Designing a minibinder against DsrE

A phenylalanine in a loop marks the binding site on this target, the bacterial sulfur reduction protein DsrE. Around it lie helices carrying a mixture of hydrophobic and charged side chains. All structures and changes in binding described here are predicted by computation, not measured.

Target sequence: MEIDKELERKIQSSPLFATESDKSSDITLLISSQSIGSGDEMLGKRLMYSFLYSLTEMPPRIKSIILLNEGVKLAFMGAKTIEPLSVLLDAHVAVFVCEESIHHYGASLKLTVGRAVNMYTITNMIITAQRVITV

Starting binder, a 91-residue minibinder: SQEEANRELIREVLGYIVRLTRSDDPKHQRRAYKLALQIHRQAPDYVELDDVRRAEAAVRERIRSDGATPLVERALDALQRLRRHAEAAAQ

This is the structural model for those sequences.
């Protein structure tokens, strides 16, 4: 199966497919856990997976995702969350992963998606964002 | 007309979505899902009922013959929503 380059050019030039990522929302998501909420850990991890996939189905309101603390594990090799994070990256949602947290939780693991950044960069992103939502 | 051109492009893209789901490359499957989502969000009214029915059936057949992946299942879900939208508009 090959990519249809001519059709891809038509898609890129069509207003029907333009602007989804350019409708710029300036929402930054801050995710510091593998789990949504407190309570049953297995349920919370399933909810996080479902949440990330749900974001792929919505208008692109998310500019970036910052992964901190245990949240960095969502971007580690083998995590089920790699798939929805990869879809979000393809939709121009940036994924930033806390460098210090990577060193703490995964010195021997490879980062599969996103880009490692230090806490100074993360702090600057948080304080300059139009809107930050903590999940 | 511009409406006819838009409908023809959507028809072509629906066929392309089906072809992308037949690839084993995850990048192609992600592209199929993204395109289906974009149509659902930005151009659902240009989807002809017969076209989306054929696309949905073809993706179901791909799942029967090659097995599902999460991305192909998500693309199918998006196509099902498009079909339901087109059915509602036809009433």
């Amino acid at each position: 199966m090959e990519i249809d380059k001519e059709l891809e050019r038509k898609i890129q030039s069509s207003p029907l497919f333009a602007t989804e990522s350019d409708k710029s929302s300036d929402i930054t998501l801050l995710i510091s856990s593998q789990s949504i909420g407190s309570g049953d850990e297995m349920l919370g991890k399933r909810l996080m997976y479902s949440f990330l996939y749900s974001l792929t189905e919505m208008p692109p309101r998310i500019k970036s995702i910052i992964l901190l603390n245990e949240g960095v594990k969502l971007a580690f090799m083998g995590a089920k969350t790699i798939e929805p994070l990869s879809v979000l990256l393809d939709a121009h949602v940036a994924v930033f992963v806390c460098e210090e947290s990577i060193h703490h939780y995964g010195a021997s693991l490879k980062l599969t998606v996103g880009r490692a950044v230090n806490m100074y960069t993360i702090t600057n992103m948080i304080i300059t964002a139009q809107r930050v939502i903590t999940v | 007309s511009q409406e006819e051109a838009n409908r023809e492009l959507i028809r072509e893209v629906l066929g392309y979505i089906v072809r992308l789901t037949r690839s084993d490359d995850p990048k192609h499957q992600r592209r199929a899902y993204k395109l289906a989502l974009q149509i659902h969000r930005q151009a659902p009214d240009y989807v002809e009922l017969d076209d989306v029915r054929r696309a949905e059936a073809a993706v179901r057949e791909r799942i029967r013959s090659d097995g599902a992946t999460p991305l192909v299942e998500r693309a199918l879900d998006a196509l099902q929503r498009l079909r339901r939208h087109a059915e509602a508009a036809a009433q």

That phenylalanine is the target's Phe17, and the binder's first two helices close around it and neighbouring Leu16. Binder helix 1 also runs along the target's N-terminal stretch, while helices 2 and 4 reach a patch that includes the target's Tyr53, Glu57, Glu83, Val87 and Asp90. Each step mutates the current lead, initially the starting binder, and is compared with it.

1. Leu71 to Ser and Ala86 to Val, both in binder helix 4, are predicted to improve affinity. Leu71 only grazes the target's Tyr53 and Val87, whereas the serine hydrogen-bonds to its Glu83, and binder Arg30 gains a salt bridge to the same glutamate. Position 86 makes no consistent contact either way. A small polar residue may suit this acidic spot, but the two mutations cannot be credited separately. Both are carried forward.

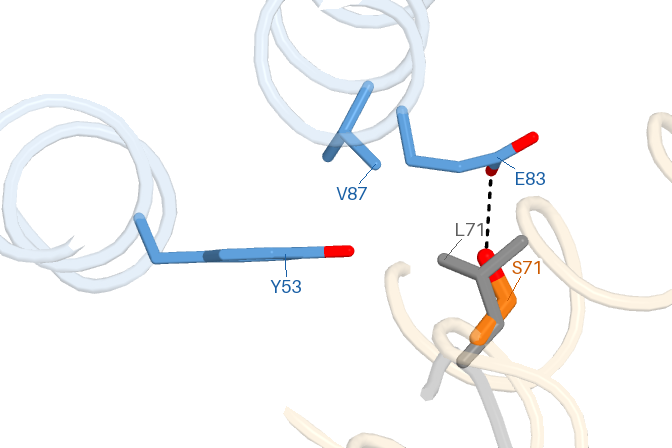
Leu71 to Ser near the target's Tyr53, Glu83 and Val87, with the old side chain gray, the new one orange and target residues blue. Here and below, any dashes link polar atoms that lie close in one sampled model; some don't hold up in repeat predictions, and the text doesn't count them.

2. With Val13 to Leu in helix 1 and Ile39 to Leu in helix 2, the predicted interaction is disfavoured. Both leucines still touch the target's Phe17, but position 13 loses the target's Ile11. Binder Tyr16 loses Ile11 too, and binder Leu9 leaves Phe17, although contacts appear at the target's Met1 and Thr56. Shape probably matters in this hydrophobic cluster, where the original beta-branched pair seems to fit better. Neither mutation is kept.

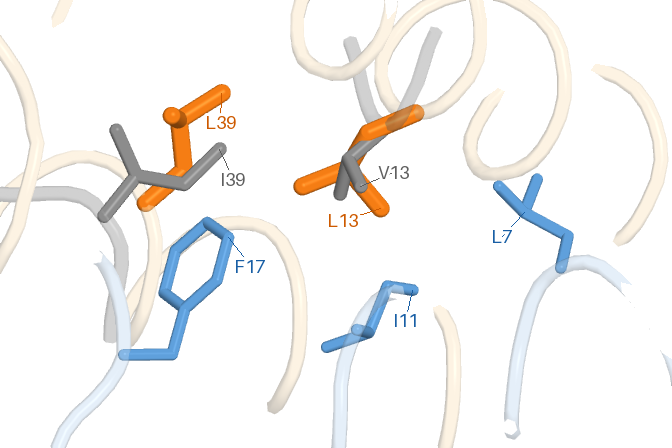
Val13 to Leu and Ile39 to Leu beside the target's Leu7, Ile11 and Phe17.

3. For Gln42 to Asn, in helix 2, we'd expect weaker binding than the current lead's. The glutamine hydrogen-bonds to the backbone of the target's Leu16. The shorter amide does the same, adds the backbone of Ala18 and rests against Leu16. Elsewhere, binder Arg30 loses its bridge to the target's Glu83. The local contacts do not explain the decline, and the lead is unchanged.

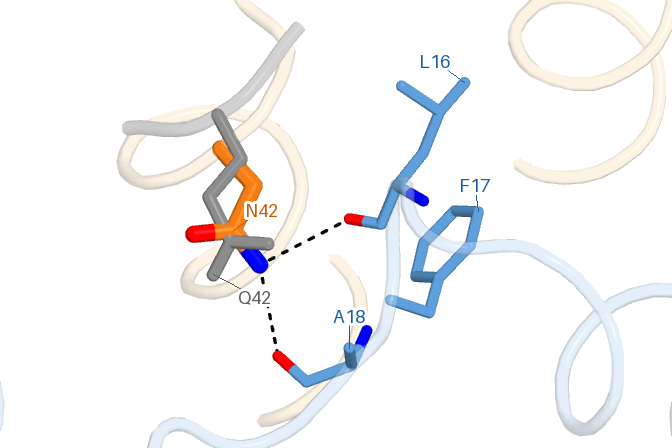
Gln42 to Asn beside the target's Leu16, Phe17 and Ala18.

4. Tyr16 to Val in helix 1, with Leu37 to Lys in helix 2, likely makes a far poorer binder. The tyrosine lies across the target's Asp4, Leu7, Glu8 and Ile11, hydrogen-bonding to Glu8 and the Asp4 backbone, while Leu37 rests against the target's Glu57. The variant cannot be placed reliably on the target, so its contacts are unknown. Valine lacks tyrosine's reach and hydroxyl, a plausible cause, though the lysine may contribute. Both are discarded.

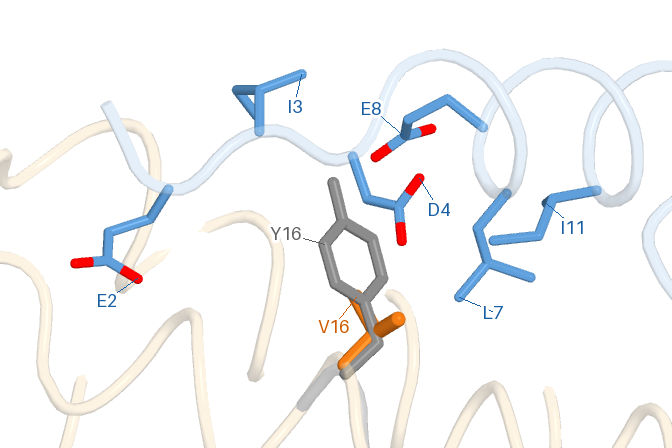
Tyr16 to Val, with the variant laid onto the earlier design's pose, near the target's Asp4, Leu7, Glu8 and Ile11.

5. If you mutate Gln38 to Trp and Gln42 to Val in helix 2, predicted binding goes down. Gln38 sits against the target's Phe17, and Gln42 hydrogen-bonds to its Leu16 backbone. In the variant the binder shifts: the tryptophan meets the target's Ile11, Leu16 and Glu20, hydrogen-bonding to the last, and the valine touches Glu20. Binder Leu9, Ile10 and Val13 all lose Phe17. The new contacts apparently cannot repay that loss, and the lead stands.

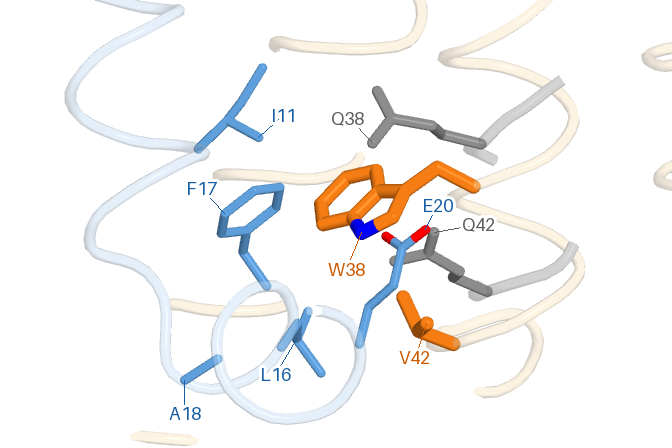
Gln38 to Trp and Gln42 to Val near the target's Ile11, Leu16, Phe17 and Glu20.

6. Ala78 to His, in helix 4, improves predicted affinity. Alanine makes no lasting contact, but histidine reaches the target's Glu57 and hydrogen-bonds to it. Binder Arg30 and Ser71 lose their links to the target's Glu83, yet the balance is favourable. Because this mutation comes alone, the gain belongs to it, probably through supplying a donor to the carboxylate. His78 joins the lead.

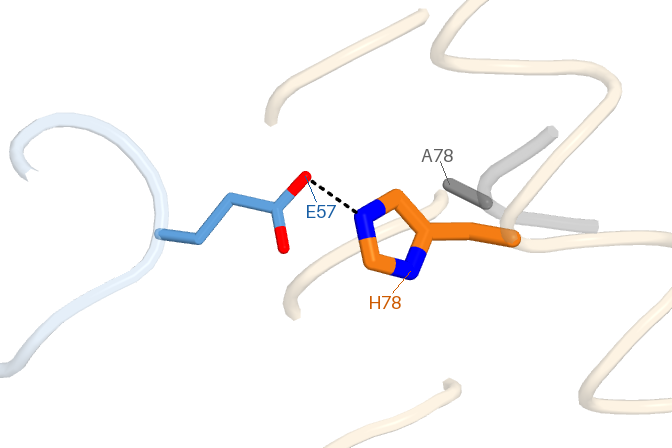
Ala78 to His beside the target's Glu57.

7. Under Tyr33 to Arg in helix 2 and His78 to Asn in helix 4, the modelled interaction is strongly disfavoured. Tyr33 hydrogen-bonds to the target's Thr56 and Glu57; the arginine keeps its contact with the target's Val87 but turns to Glu83 for a salt bridge. Asn78 makes no regular contact, and binder Arg74 swaps its Glu57 bridge for a hydrogen bond to the target's Tyr53. Stripping Glu57 of these partners is the likely cost. The variant is dropped.

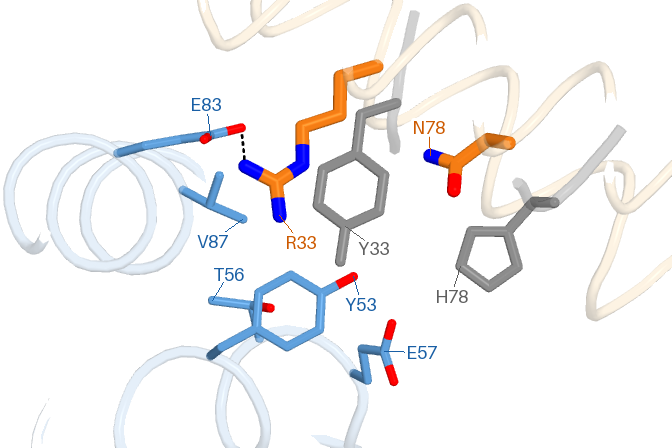
Tyr33 to Arg and His78 to Asn near the target's Thr56, Glu57, Glu83 and Val87.

8. For Arg31 to Lys in helix 2 with His78 to Tyr, we'd expect binding to fall below the current lead's. Lysine preserves the salt bridge to the target's Glu8, and tyrosine preserves the hydrogen bond to its Glu57, each also leaning on its partner. Binder Tyr33, however, loses its own bond to Glu57. The larger ring may disturb the arrangement there, though the lysine could equally be responsible. Neither is retained.

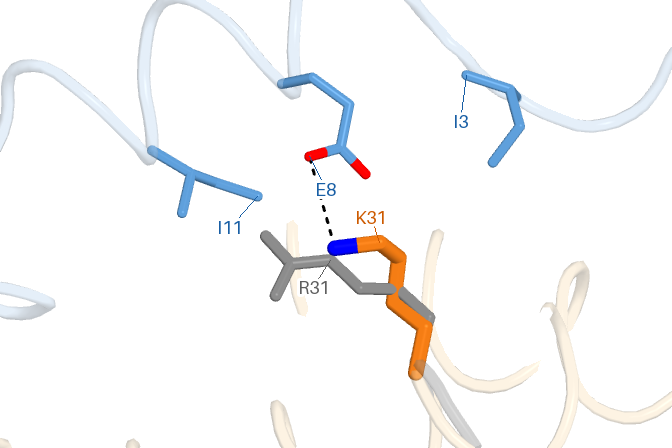
Arg31 to Lys near the target's Ile3, Glu8 and Ile11.

9. Ala43 to Gly, in the loop after helix 2, likely gives a poorer binder. The alanine methyl rests on the target's Leu16, which glycine hardly reaches. Binder Gln42 picks up contact with Leu16, while Tyr33 again loses its bond to the target's Glu57. Less hydrophobic cover and a more flexible backbone could both contribute. Alanine stays.

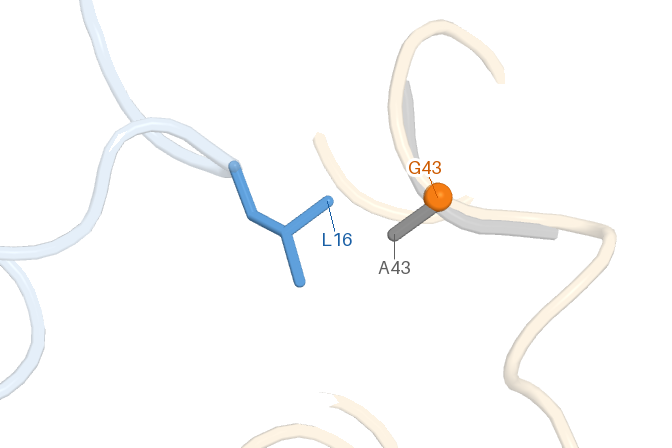
Ala43 to Gly beside the target's Leu16.

10. If you mutate Arg30 to His and Tyr33 to Ile in helix 2, plus Arg81 to Tyr in helix 4, predicted binding drops sharply. Histidine gives up Arg30's salt bridge to the target's Asp90 and hydrogen-bonds to its Tyr53 and Glu83 instead. Isoleucine touches Tyr53 and Glu57 but cannot reproduce Tyr33's hydrogen bonds. Position 81 loses a marginal contact with Glu57. A new bridge from binder Lys27 to Asp90 does not rescue the design, which suggests that the original polar contacts matter. All three are rejected.

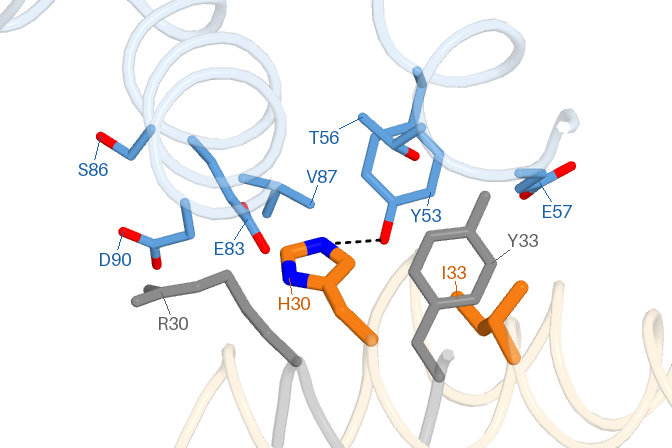
Arg30 to His and Tyr33 to Ile near the target's Tyr53, Thr56, Glu57, Glu83 and Asp90.

11. Pro26 to Leu, Lys34 to Leu and Gln42 to Asn, all in helix 2, greatly improve predicted affinity. Lys34 has no stable contact in the lead, whereas leucine settles against the target's Val87, Asp90 and Ala91. Leu26 just brushes the target's Glu83, and Asn42 keeps the glutamine's hydrogen bonds to the Leu16 and Ala18 backbone. Binder Lys27 now bridges to Asp90, and binder Arg19 and His28 gain the target's Met1. Hydrophobic burial at position 34 is the most plausible cause, especially as Asn42 alone was unfavourable in step 3, but it is not isolated. All three enter the lead.

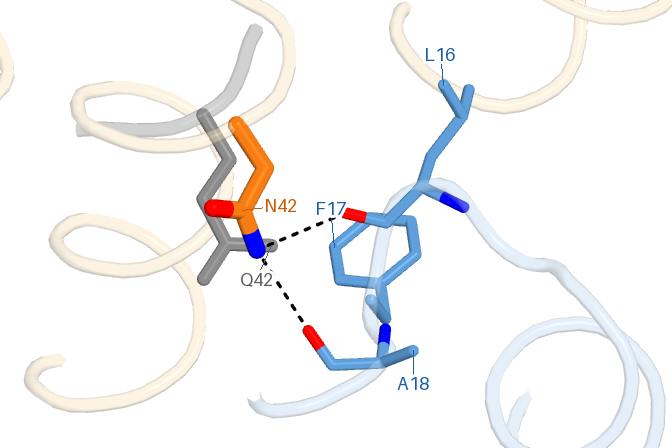
Gln42 to Asn next to the target's Leu16, Phe17 and Ala18.

12. With Leu26 to Ala, Gln29 to His and Leu34 to Arg in helix 2, the computed interaction is disfavoured. Position 26 still only skims the target's Glu83, and position 29 stays out of contact. Arginine keeps just Ala91 of the leucine's target partners, and binder Lys27 loses its bridge to Asp90. This fits a preference for a hydrophobic side chain at 34, although three mutations share the result. The lead holds.

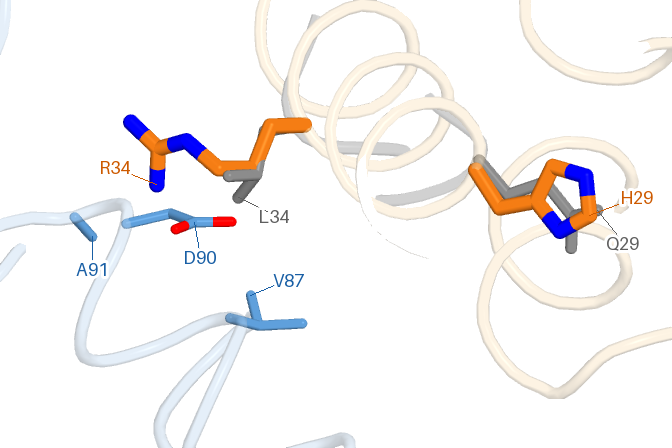
Leu34 to Arg and Gln29 to His near the target's Val87, Asp90 and Ala91.

13. For Arg30 to Ser and Leu34 to Ile, with Pro70 to Tyr in helix 4, we'd expect much weaker binding. Arg30 bridges the target's Glu83 and Asp90 while lying along its Ser86 and Val87; serine scarcely reaches this surface. Isoleucine retains only Val87, so hydrophobicity alone does not reproduce leucine's fit. Tyr70 touches the target's Tyr53 as proline does, but binder Arg74 loses that contact and Lys27 its bridge. Removing Arg30 probably accounts for much of the drop. None is kept.

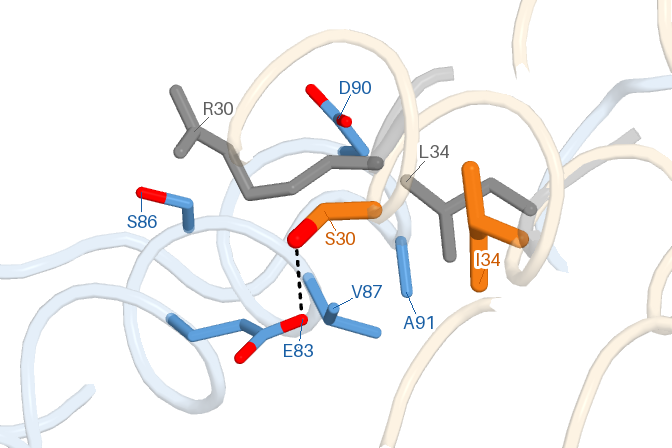
Arg30 to Ser and Leu34 to Ile near the target's Glu83, Ser86, Val87, Asp90 and Ala91.

14. Tyr16 to Arg with Leu34 to Ser likely yields a poorer binder. Arginine forms salt bridges to the target's Asp4 and Glu8 but gives up the tyrosine's contacts with Met1 and Ile11. Binder Leu20 and Ser23 also leave Met1. Serine loses all the contacts of Leu34, and binder Lys27 again parts from the target's Asp90. The added charge pairs seem not to offset the packing lost at both positions, and the variant is set aside.

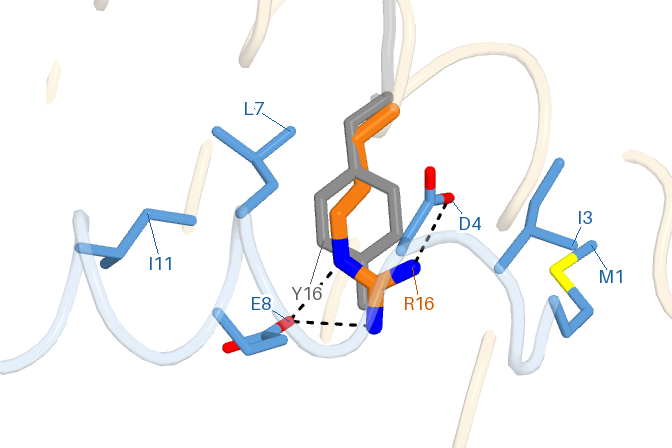
Tyr16 to Arg among the target's Met1, Asp4, Leu7, Glu8 and Ile11.

15. If you mutate Leu26 to Ala, with His78 to Leu and Leu82 to Ile in helix 4, predicted binding declines. Position 26 remains marginal and 82 stays off the interface. Leucine cannot replace histidine's hydrogen bond to the target's Glu57, and binder Tyr33 loses that residue too. Binder Arg81 gains a bridge to Glu57, but binder Asp77 brings a like charge close. The glutamate appears less well accommodated, and the lead is unchanged.

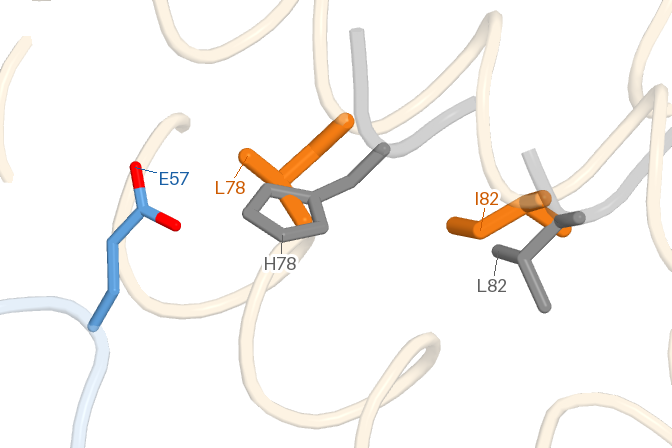
His78 to Leu and Leu82 to Ile near the target's Glu57.

16. Asn6 to Val in helix 1, with Gln38 to Asn and Ile39 to Arg in helix 2, greatly weakens predicted affinity. In the lead, Asn6 touches the target's Leu16, Gln38 and Ile39 press against its Phe17, and Gln38 also hydrogen-bonds to that residue's backbone. No dependable binding arrangement emerges for the variant. A charge in the hydrophobic cluster is a reasonable suspect, but the other mutations may share the blame. All are discarded.

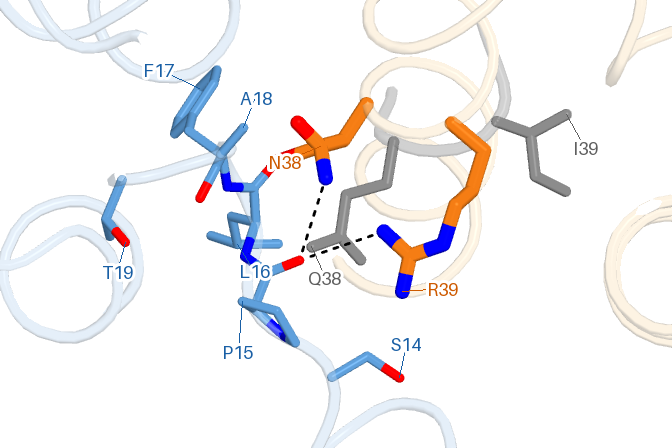
Gln38 to Asn and Ile39 to Arg near the target's Leu16, Phe17 and Ala18.

The best design overall is the lead from step 11, which carries Pro26 to Leu, Lys34 to Leu, Gln42 to Asn, Leu71 to Ser, Ala78 to His and Ala86 to Val. It is predicted to bind far better than the starting design, with a confidently modelled interface.

Final binder: SQEEANRELIREVLGYIVRLTRSDDLKHQRRAYLLALQIHRNAPDYVELDDVRRAEAAVRERIRSDGATPSVERALDHLQRLRRHVEAAAQ

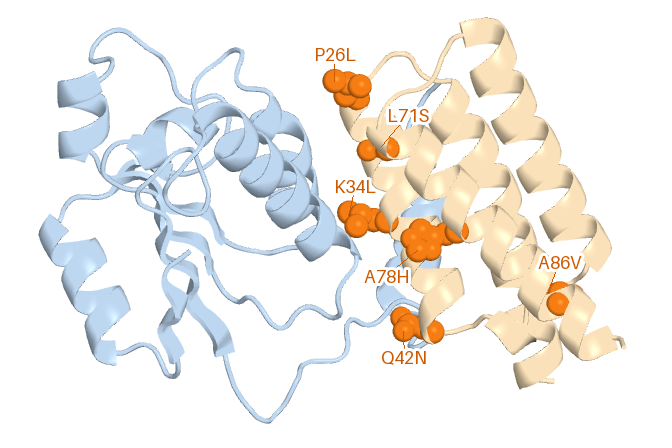
The final complex, with the target pale blue, the binder pale orange and side chains that differ from the start as orange spheres.

The predictions favour a close hydrophobic fit around the target's Leu16 and Phe17, drawing on binder Leu9, Ile10, Val13, Leu35, Ile39 and Ala43, with amides at 38 and 42 bonding to the loop backbone. Along the target's N-terminal stretch they favour tyrosine at binder position 16, which combines a broad ring with a hydroxyl, and Arg31 opposite Glu8.

On the other side of the site, the target's Glu57 is best served by binder Tyr33, Arg74 and His78 together. Its Glu83 and Asp90 suit a long cation at binder position 30, and its Val87 and Ala91 suit leucine at 34. Many of these preferences are inferred from combined mutations. The predictions argue against bulk or charge crowding Phe17, glycine beside Leu16, removing donors around Glu57, and trading well-fitted tyrosines for new salt bridges.